The target is a phycobilisome protein from Bacteria; the sequence may be only one domain of it.

Target sequence: MLQSSQLQTLRSRYLQLTNQTLPDLAKTRAFSVRFNHCFQRIILDNLFQTCWYEALESKTPAYQQLSTSQLEAAIDLAEAIIEQPDEYLNQLNDNSLRWRGHKN

Starting nanobody, numbered sequentially along the chain shown: QVQLQESGGGLVQPGGSLRLSCAASGSISEDYVMGWYRQPPGKQREWVATISSGGDADYADSVKGRFAISRDNAKNTVYLQMNDLKPEDTAVYYCNADLGDRISWGQGTQVTVSS

Modelled complex:
């Protein structure tokens, strides 16, 4: 498989999950967030285990800077949010907020 | 691409007030969070305040009751009203716009609180 074709497929899946699937799911789940940018923040921060913009260029969309293995891991996180109890997402959000200094 | 332009920094005496502004321009088609961070001399950047597009504000404990963040969505501008300023508020203040998978940062504006 060509690297660029695989990369585009993974990017599209990641964006579908964060822009559509997870926000729609938030309408019926007890998530602490509900908007696409919240899910992107949460997934990216947990992927890097810090503020993601310390690992990537912040002005360029993060999904364009991820490798195939990083996109696969990000997709795995998004799918785990769907499959696990609501507390899983809420813990990932707490991690992100702690790294960003919003919680101690 | 979102571009941010900050203004309002300066030198002020303890107990004084300043109002910072941050104007956002460029393509913004979704909800986003705007915020203020600061970097004191010799320290790491720390969060100060954020405000959602719906106007929900949140603050670091060190500034609660003294600082107020607000936004004018028609102008894509966020403000930070800083009252009862203290020497420990001295820092470069940075505005950001958090779009989730992108973050735009301003260049920073210096606030110095000194007698």
């Amino acid at each position: 498989m060509l690297q660029s074709s695989q990369l585009q497929t993974l990017r599209s899946r990641y964006l579908q999950l964060t822009n559509q699937t997870l926000p729609d799911l938030a309408k019926t789940r007890a998530f602490s967030v509900r908007f696409n940018h919240c899910f992107q923040r949460i997934i990216l921060d947990n992927l890097f285990q810090t503020c993601w913009y310390e690992a990537l260029e912040s002005k360029t969309p993060a999904y364009q800077q991820l490798s195939t293995s990083q996109l696969e891991a990000a997709i795995d996180l998004a799918e785990a949010i769907i499959e696990q109890p609501d507390e899983y997402l809420n813990q990932l959000n707490d991690n992100s907020l702690r790294w960003r200094g919003h919680k101690n | 691409q979102v571009q941010l332009q900050e203004s309002g920094g300066g030198l002020v005496q303890p107990g004084g007030s300043l109002r910072l502004s941050c104007a956002a321009s460029g393509s913004i088609s979704e909800d986003y969070v705007m915020g203020w961070y600061r970097q004191p001399p010799g320290k790491q950047r720390e969060w100060v305040a954020t405000i959602s597009s719906g106007g929900d504000a949140d603050y670091a404990d060190s500034v609660k009751g003294r600082f107020a963040i607000s936004r004018d969505n028609a102008k894509n501008t966020v403000y930070l009203q800083m009252n009862d300023l203290k020497p420990e508020d001295t820092a470069v203040y940075y505005c950001n716009a958090d779009l989730g998978d992108r973050i735009s940062w301003g260049q920073g504006t210096q606030v110095t609180v000194s007698s």

Every gain, loss or tie described below, like every structure, is a computed estimate and not a laboratory measurement.

## Trial 1: I103Y

The first mutation falls in CDR3, the binder's third variable loop. In the template, I103 rests against the target's W52 and Y53, and its backbone hydrogen-bonds with the target's S58. Tyrosine swaps a compact greasy side chain for a larger ring with a hydroxyl.

For the I103Y variant, binding to the target probably deteriorates, and by a large margin, so the template stays as it is. The model cannot place Y103 reliably, so there are no new contacts to explain the drop. The extra bulk may be hard to fit in this particular template.

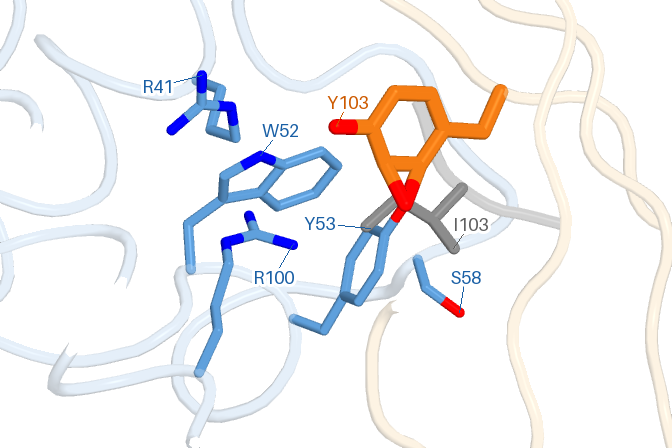
I103Y in close-up, with the old side chain in gray, the new one in orange and the target's W52, Y53, S58 and R100 among the residues in blue. In every panel, a dashed line is a polar contact in that particular model; the text follows the consensus of the predictions, so the two can differ.

## Trial 2: L99S + R102P

Two CDR3 mutations arrive together. The binder's L99 makes only light contact with the target's H37 and Q40, while R102 lies against the target's T60 and P61. Serine is smaller and more polar than leucine; proline is uncharged and stiffens the backbone.

L99S + R102P leaves the predicted hold of the binder on the target, versus the template, much looser. The template is kept. Neither new residue gets a trustworthy position. A stiffened loop and a lost greasy side chain could both contribute, but the pair cannot be separated.

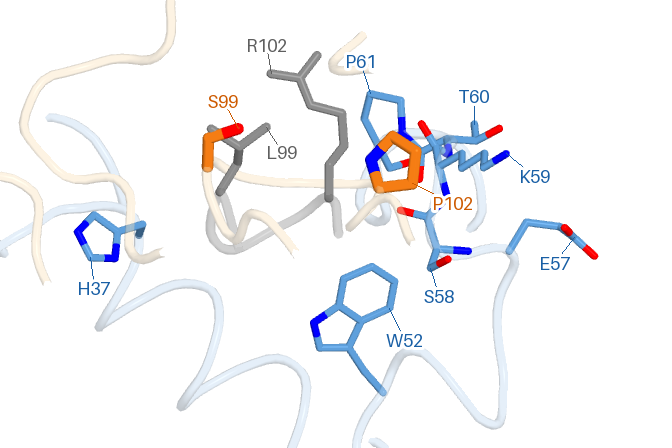
L99S and R102P laid onto the earlier design's pose, near the target's H37, T60 and P61.

## Trial 3: D31W + R102Y

D31 sits in CDR1, the first variable loop, and lightly touches the target's F35 and H37. R102 again covers the target's T60 and P61. Both mutations replace a charged side chain with a large aromatic one.

So here's the deal with the D31W + R102Y variant: it is predicted to bind the target worse, and the template does not change. The modelled positions of W31 and Y102 are too uncertain to read. Two bulky rings may be difficult to accommodate, though the result does not say which one matters more.

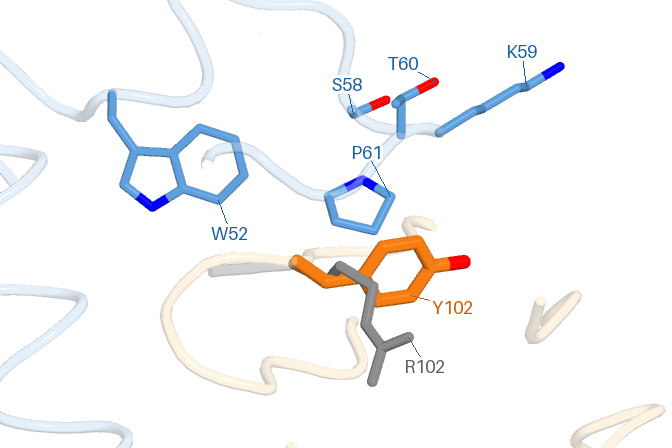
The R102Y part of the mutant, beside the target's K59, T60 and P61.

## Trial 4: D31F

Here position 31 changes alone. The template's D31 has its slight contact with the target's F35 and H37, and phenylalanine might look like a natural partner for another aromatic ring.

Carrying D31F, the binder is, in relation to the template, expected to be strongly impaired in binding. The template holds. F31 has no dependable placement, so no stacking on F35 can be claimed. A likely reason is that phenylalanine gives up all of aspartate's polarity; an aromatic neighbor is not enough by itself to make an aromatic residue welcome.

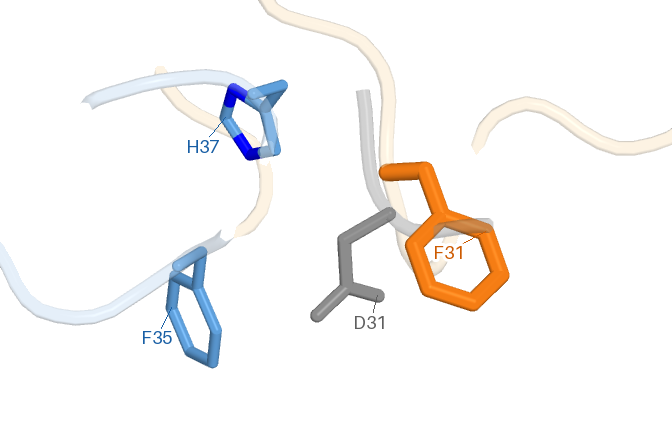
D31F in close-up, with the target's F35 and H37.

## Trial 5: R102L

This mutation also stands alone. R102 lies along the target's T60 and P61, with the positively charged K59 next in the chain. Leucine removes the binder's positive charge and leaves a shorter, greasy side chain.

Quick pass on R102L: it seems to help binding, by prediction, and this mutant becomes the new template. L102 now covers the target's K59, T60 and P61. Nearby, the side chain of D101 gains a hydrogen bond to the target's Y14 and touches L44. Some contacts go: E30 no longer bonds to the target's N36, D101 leaves P61, and I103 loses its backbone pairing with S58. A compact, uncharged side chain probably suits P61 better and avoids setting one positive charge beside another.

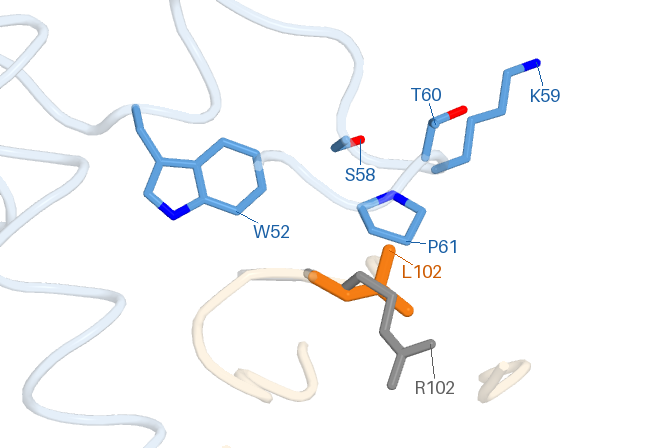
R102L in close-up, with the target's K59, T60 and P61.

## Trial 6: G100S + I103L

G100 bonds through its backbone to the target's W52, and I103 nestles against the target's W52, Y53 and S58. The mutations add a small polar side chain at 100 and reshape the greasy one at 103.

For the G100S + I103L variant, binding to the target probably deteriorates sharply, and the template stands. Neither residue is placed with any certainty. Glycine has no side chain and a freer backbone than serine, so G100S may disturb the loop, but I103L could share the blame.

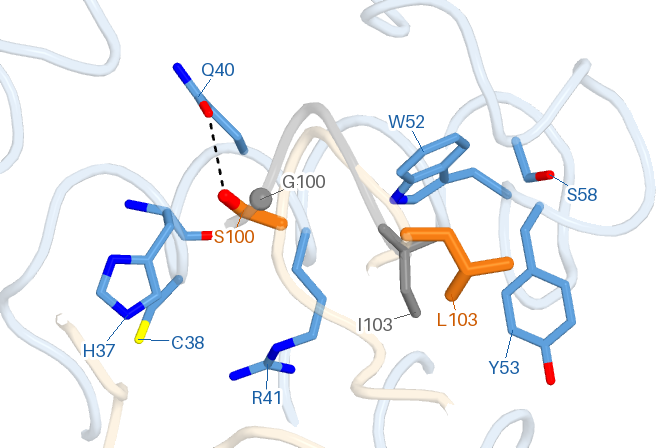
G100S and I103L, near the target's W52, Y53 and S58.

## Trial 7: V33I + L102E

V33, in CDR1, only grazes the target's H37. L102 covers the target's K59, T60 and P61. Isoleucine is slightly larger than valine, while glutamate brings a negative charge to position 102.

V33I + L102E leaves the modelled hold of the binder on the target, versus the template, far looser. The mutant is not carried forward, and its contacts cannot be read. Glutamate could in principle attract K59, but it also puts a charge where leucine offered a greasy surface to P61. That is a plausible cost, not one isolated from V33I.

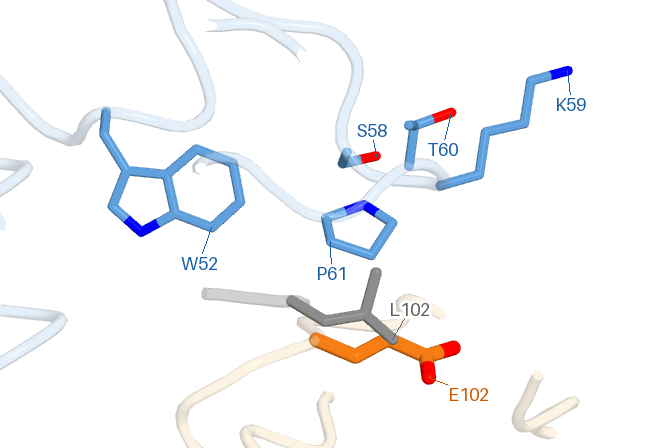
The L102E part of the mutant, laid onto the earlier design's pose beside the target's K59, T60 and P61.

## Trial 8: D98Q + I103L

D98 forms a salt bridge with the target's R100, and I103 sits against the target's W52, Y53 and S58. Glutamine stays polar but carries no charge.

So here's the deal with the D98Q + I103L variant: it is predicted to bind the target much worse, and the template remains. No reliable arrangement emerges for either residue. Neutral glutamine cannot form a salt bridge with R100, which is a likely part of the loss, but I103L is present too.

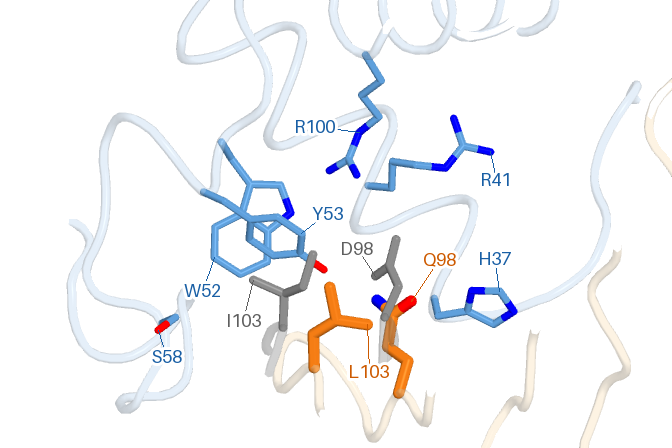
D98Q and I103L, with the target's W52, Y53 and R100.

## Trial 9: D31S

Position 31 is tested alone again. D31 still makes its light contact with the target's F35 and H37. Serine is polar, but shorter than aspartate and uncharged.

Carrying D31S, the binder is, in relation to the template, expected to be impaired in binding, so the template is retained. S31 keeps no lasting contact with the target. The shorter side chain probably cannot reach what D31 reached, which suggests that polarity without sufficient length falls short here.

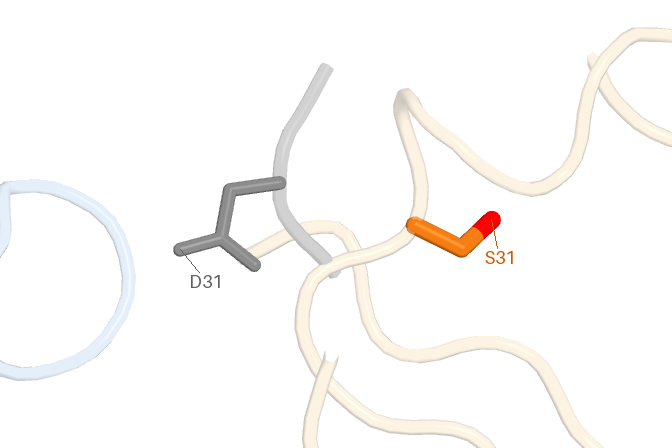
D31S, with the old binder laid onto the new pose; no target residue lies close enough to be drawn.

## Trial 10: L99I + I103L

Both mutations trade one greasy side chain for another of the same size but different branching. L99 brushes the target's H37 and Q40; I103 lies against the target's W52, Y53 and S58.

Quick pass on L99I + I103L: it seems to hurt binding badly, by prediction. The template is unchanged. With no dependable placement for I99 or L103, the contacts do not explain the result. Since charge and greasiness hardly differ, side-chain shape is the likeliest factor.

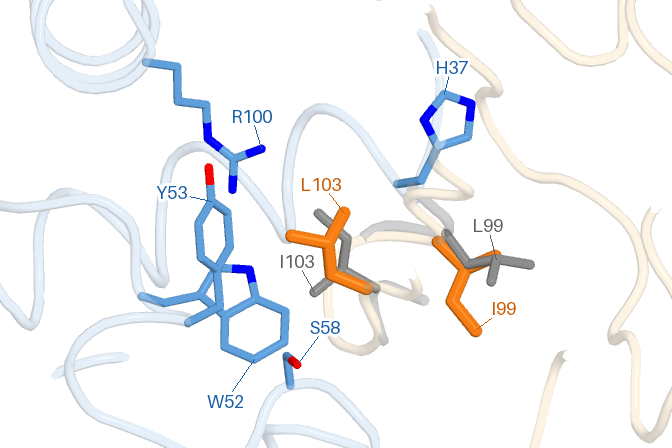
L99I and I103L, near the target's H37, W52 and Y53.

## Trial 11: D101Y + L102F

D101 is heavily engaged. Its side chain bonds to the target's Y14 and to the backbone of Y63, its backbone bonds with Q40 and A62, and it also touches L44. L102 covers the target's K59, T60 and P61. Both replacements are large and aromatic.

For the D101Y + L102F variant, binding to the target probably deteriorates, again by a wide margin, and the template is kept. The new rings cannot be positioned reliably. Tyrosine is much bulkier than aspartate and lacks its charge, so a site that closely surrounds D101 may not admit it. How much L102F adds is unknown.

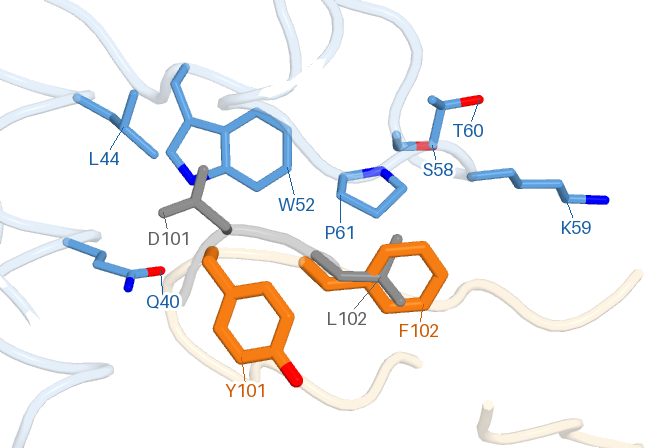
D101Y and L102F, with the target's Q40, L44, K59 and P61.

## Trial 12: S52D + I103Y

S52, in CDR2, the second variable loop, has no lasting contact with the target. I103 sits against the target's W52, Y53 and S58. Tyrosine returns at 103, now alongside L102 and a new acid at binder position 52.

S52D + I103Y leaves the computed hold of the binder on the target, versus the template, tighter, and this mutant is the new template. Y103 lies against the target's W52 and Y53, and its backbone bonds with S58. The binder's Y37 also gains a bond to the backbone of R100, while D101 leaves L44. D52 still touches nothing steadily. An aromatic ring suits aromatic neighbors, but I103Y alone fared poorly beside R102, so its value appears to depend on context.

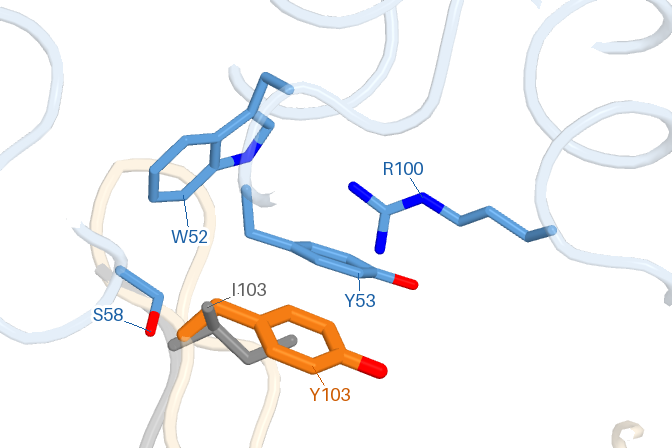
The I103Y part of the mutant, with the target's W52, Y53 and S58.

## Trial 13: L102R + Y103E

L102 covers the target's K59, T60 and P61; Y103 lies against the target's W52 and Y53 and bonds with S58 through its backbone. Both mutations introduce charge.

So here's the deal with the L102R + Y103E variant: it is predicted to bind the target far worse, and the template stays. Neither side chain has a believable position. Glutamate cannot replace the ring that faced W52 and Y53, and arginine restores a positive charge near K59. Either could matter.

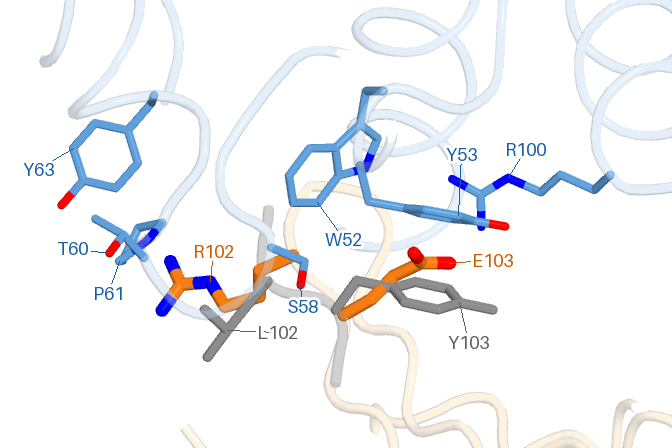
L102R and Y103E laid onto the earlier design's pose, near the target's W52, Y53 and P61.

## Trial 14: D31N + V33A

D31 now rests against the target's F35, and V33 grazes H37. Asparagine keeps aspartate's size and polarity but drops the charge; alanine is smaller than valine.

Carrying D31N + V33A, the binder is, in relation to the template, expected to be greatly improved in binding, and it becomes the new template. N31 and A33 keep much the same contacts. The gains are in CDR2: S53 reaches the target's F35 and hydrogen-bonds to H37, and D56 forms a salt bridge with R34. Losing a charge at 31 or bulk at 33 may let the loops settle better, but the two are not separated.

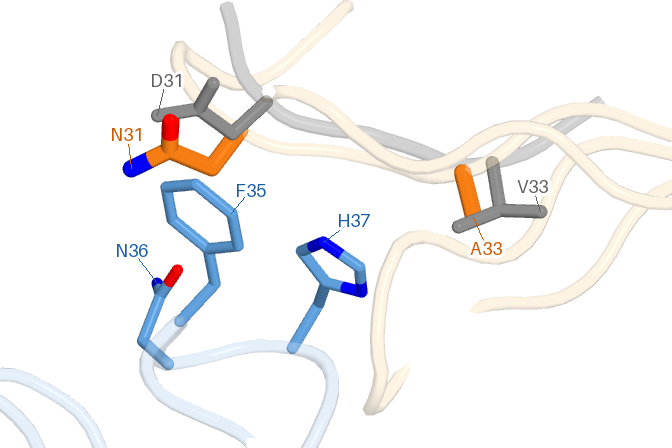
D31N and V33A, with the target's F35, N36 and H37.

## Trial 15: S29G

S29, in CDR1, has no lasting contact with the target. Glycine removes its small polar side chain.

Quick pass on S29G: it seems binding-neutral, by prediction, and the template is not replaced. G29 touches nothing steadily either. Next to it, N31 gains a hydrogen bond to the target's N36 but leaves F35, a trade that plausibly evens out.

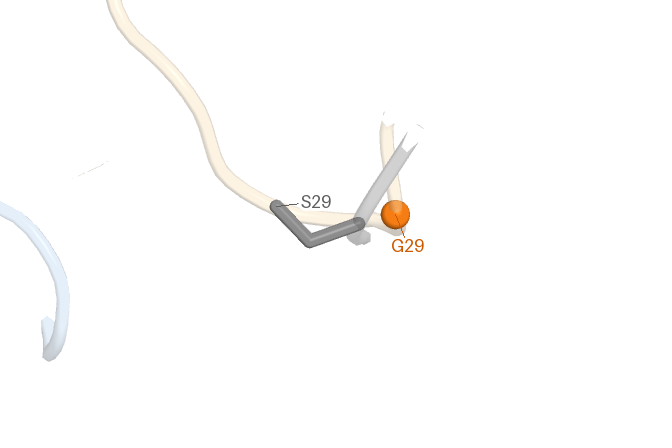
S29G in close-up; no target residue lies close enough to be drawn.

## Trial 16: I28L + S53T + G54D

I28 has no steady contact. S53 touches the target's F35 and bonds to H37, and G54 comes only lightly near R34 and F35. The main chemical change is a new negative charge at 54.

For the I28L + S53T + G54D variant, binding to the target probably improves, and this mutant becomes the template. D54 forms a salt bridge with R34 and touches F35. D52 takes over the contacts with F35 and H37 as T53 lets go, and D56 gives up its salt bridge. An acid facing R34 is a sensible match, though the three mutations share the result.

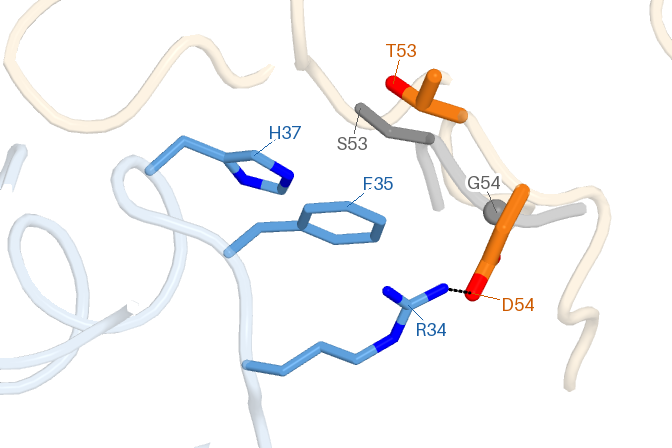
The S53T and G54D parts of the mutant, with the target's R34, F35 and H37.

## Trial 17: Y32S + L102T

Y32, in CDR1, grazes the target's H37, and L102 covers K59, T60 and P61. Both replacements are smaller and polar.

Y32S + L102T leaves the predicted hold of the binder on the target, versus the template, about as it was, so the template stands. T102 keeps K59 and P61 but not T60. N31 exchanges F35 for H37 and a bond to N36, and D101 bonds to the backbone of A62 but leaves Y14. W105 also loses Y53. These gains and losses may roughly cancel.

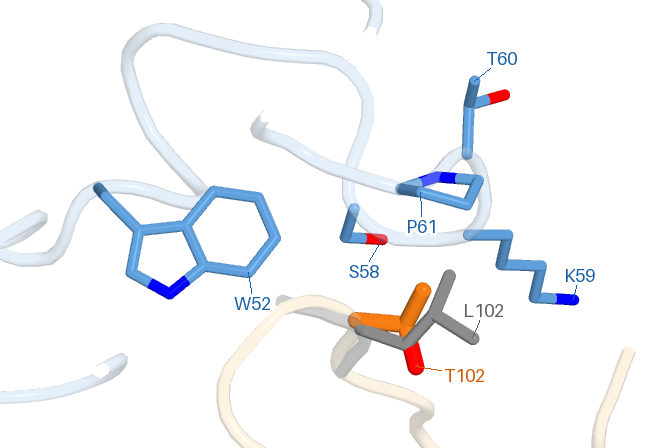
The L102T part of the mutant, with the target's K59, T60 and P61.

## The best design

The overall best is the mutant from trial 16. Relative to the start it carries I28L, D31N, V33A, S52D, S53T, G54D, R102L and I103Y, and its predicted binding is far better.

Final nanobody: QVQLQESGGGLVQPGGSLRLSCAASGSLSENYAMGWYRQPPGKQREWVATIDTDGDADYADSVKGRFAISRDNAKNTVYLQMNDLKPEDTAVYYCNADLGDLYSWGQGTQVTVSS

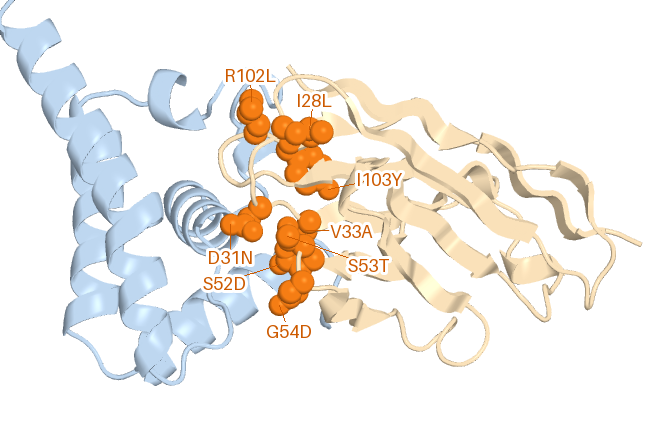
The whole final complex, with the target in pale blue, the binder in pale orange and the side chains that differ from the start as orange spheres.

## What this target wants from a binder

The predictions favor a CDR3 that does most of the holding. At 102, a compact uncharged side chain suits K59, T60 and P61: leucine beats arginine on its own, and threonine holds level alongside Y32S. Charged or large aromatic replacements there do poorly, though always with a partner mutation.

At 103, tyrosine works against W52 and Y53 once L102 and D52 are present, but not alone in the starting design. Leucine fails there three times, never by itself. Keeping D98 for R100, G100 for W52, and D101 for the pocket around Y14 and Y63 looks prudent, since every mutant that changes one of them loses, again in combination.

CDR1 and CDR2 address R34, F35 and H37. Position 31 favors a mid-sized polar residue, best as asparagine with A33; phenylalanine and serine each lose alone. Acids at 52 and 54 match H37 and R34 in the final model, though neither was tested separately. Framework residues Y37 and W47 add contacts near R100, G101 and H102, and remain untested.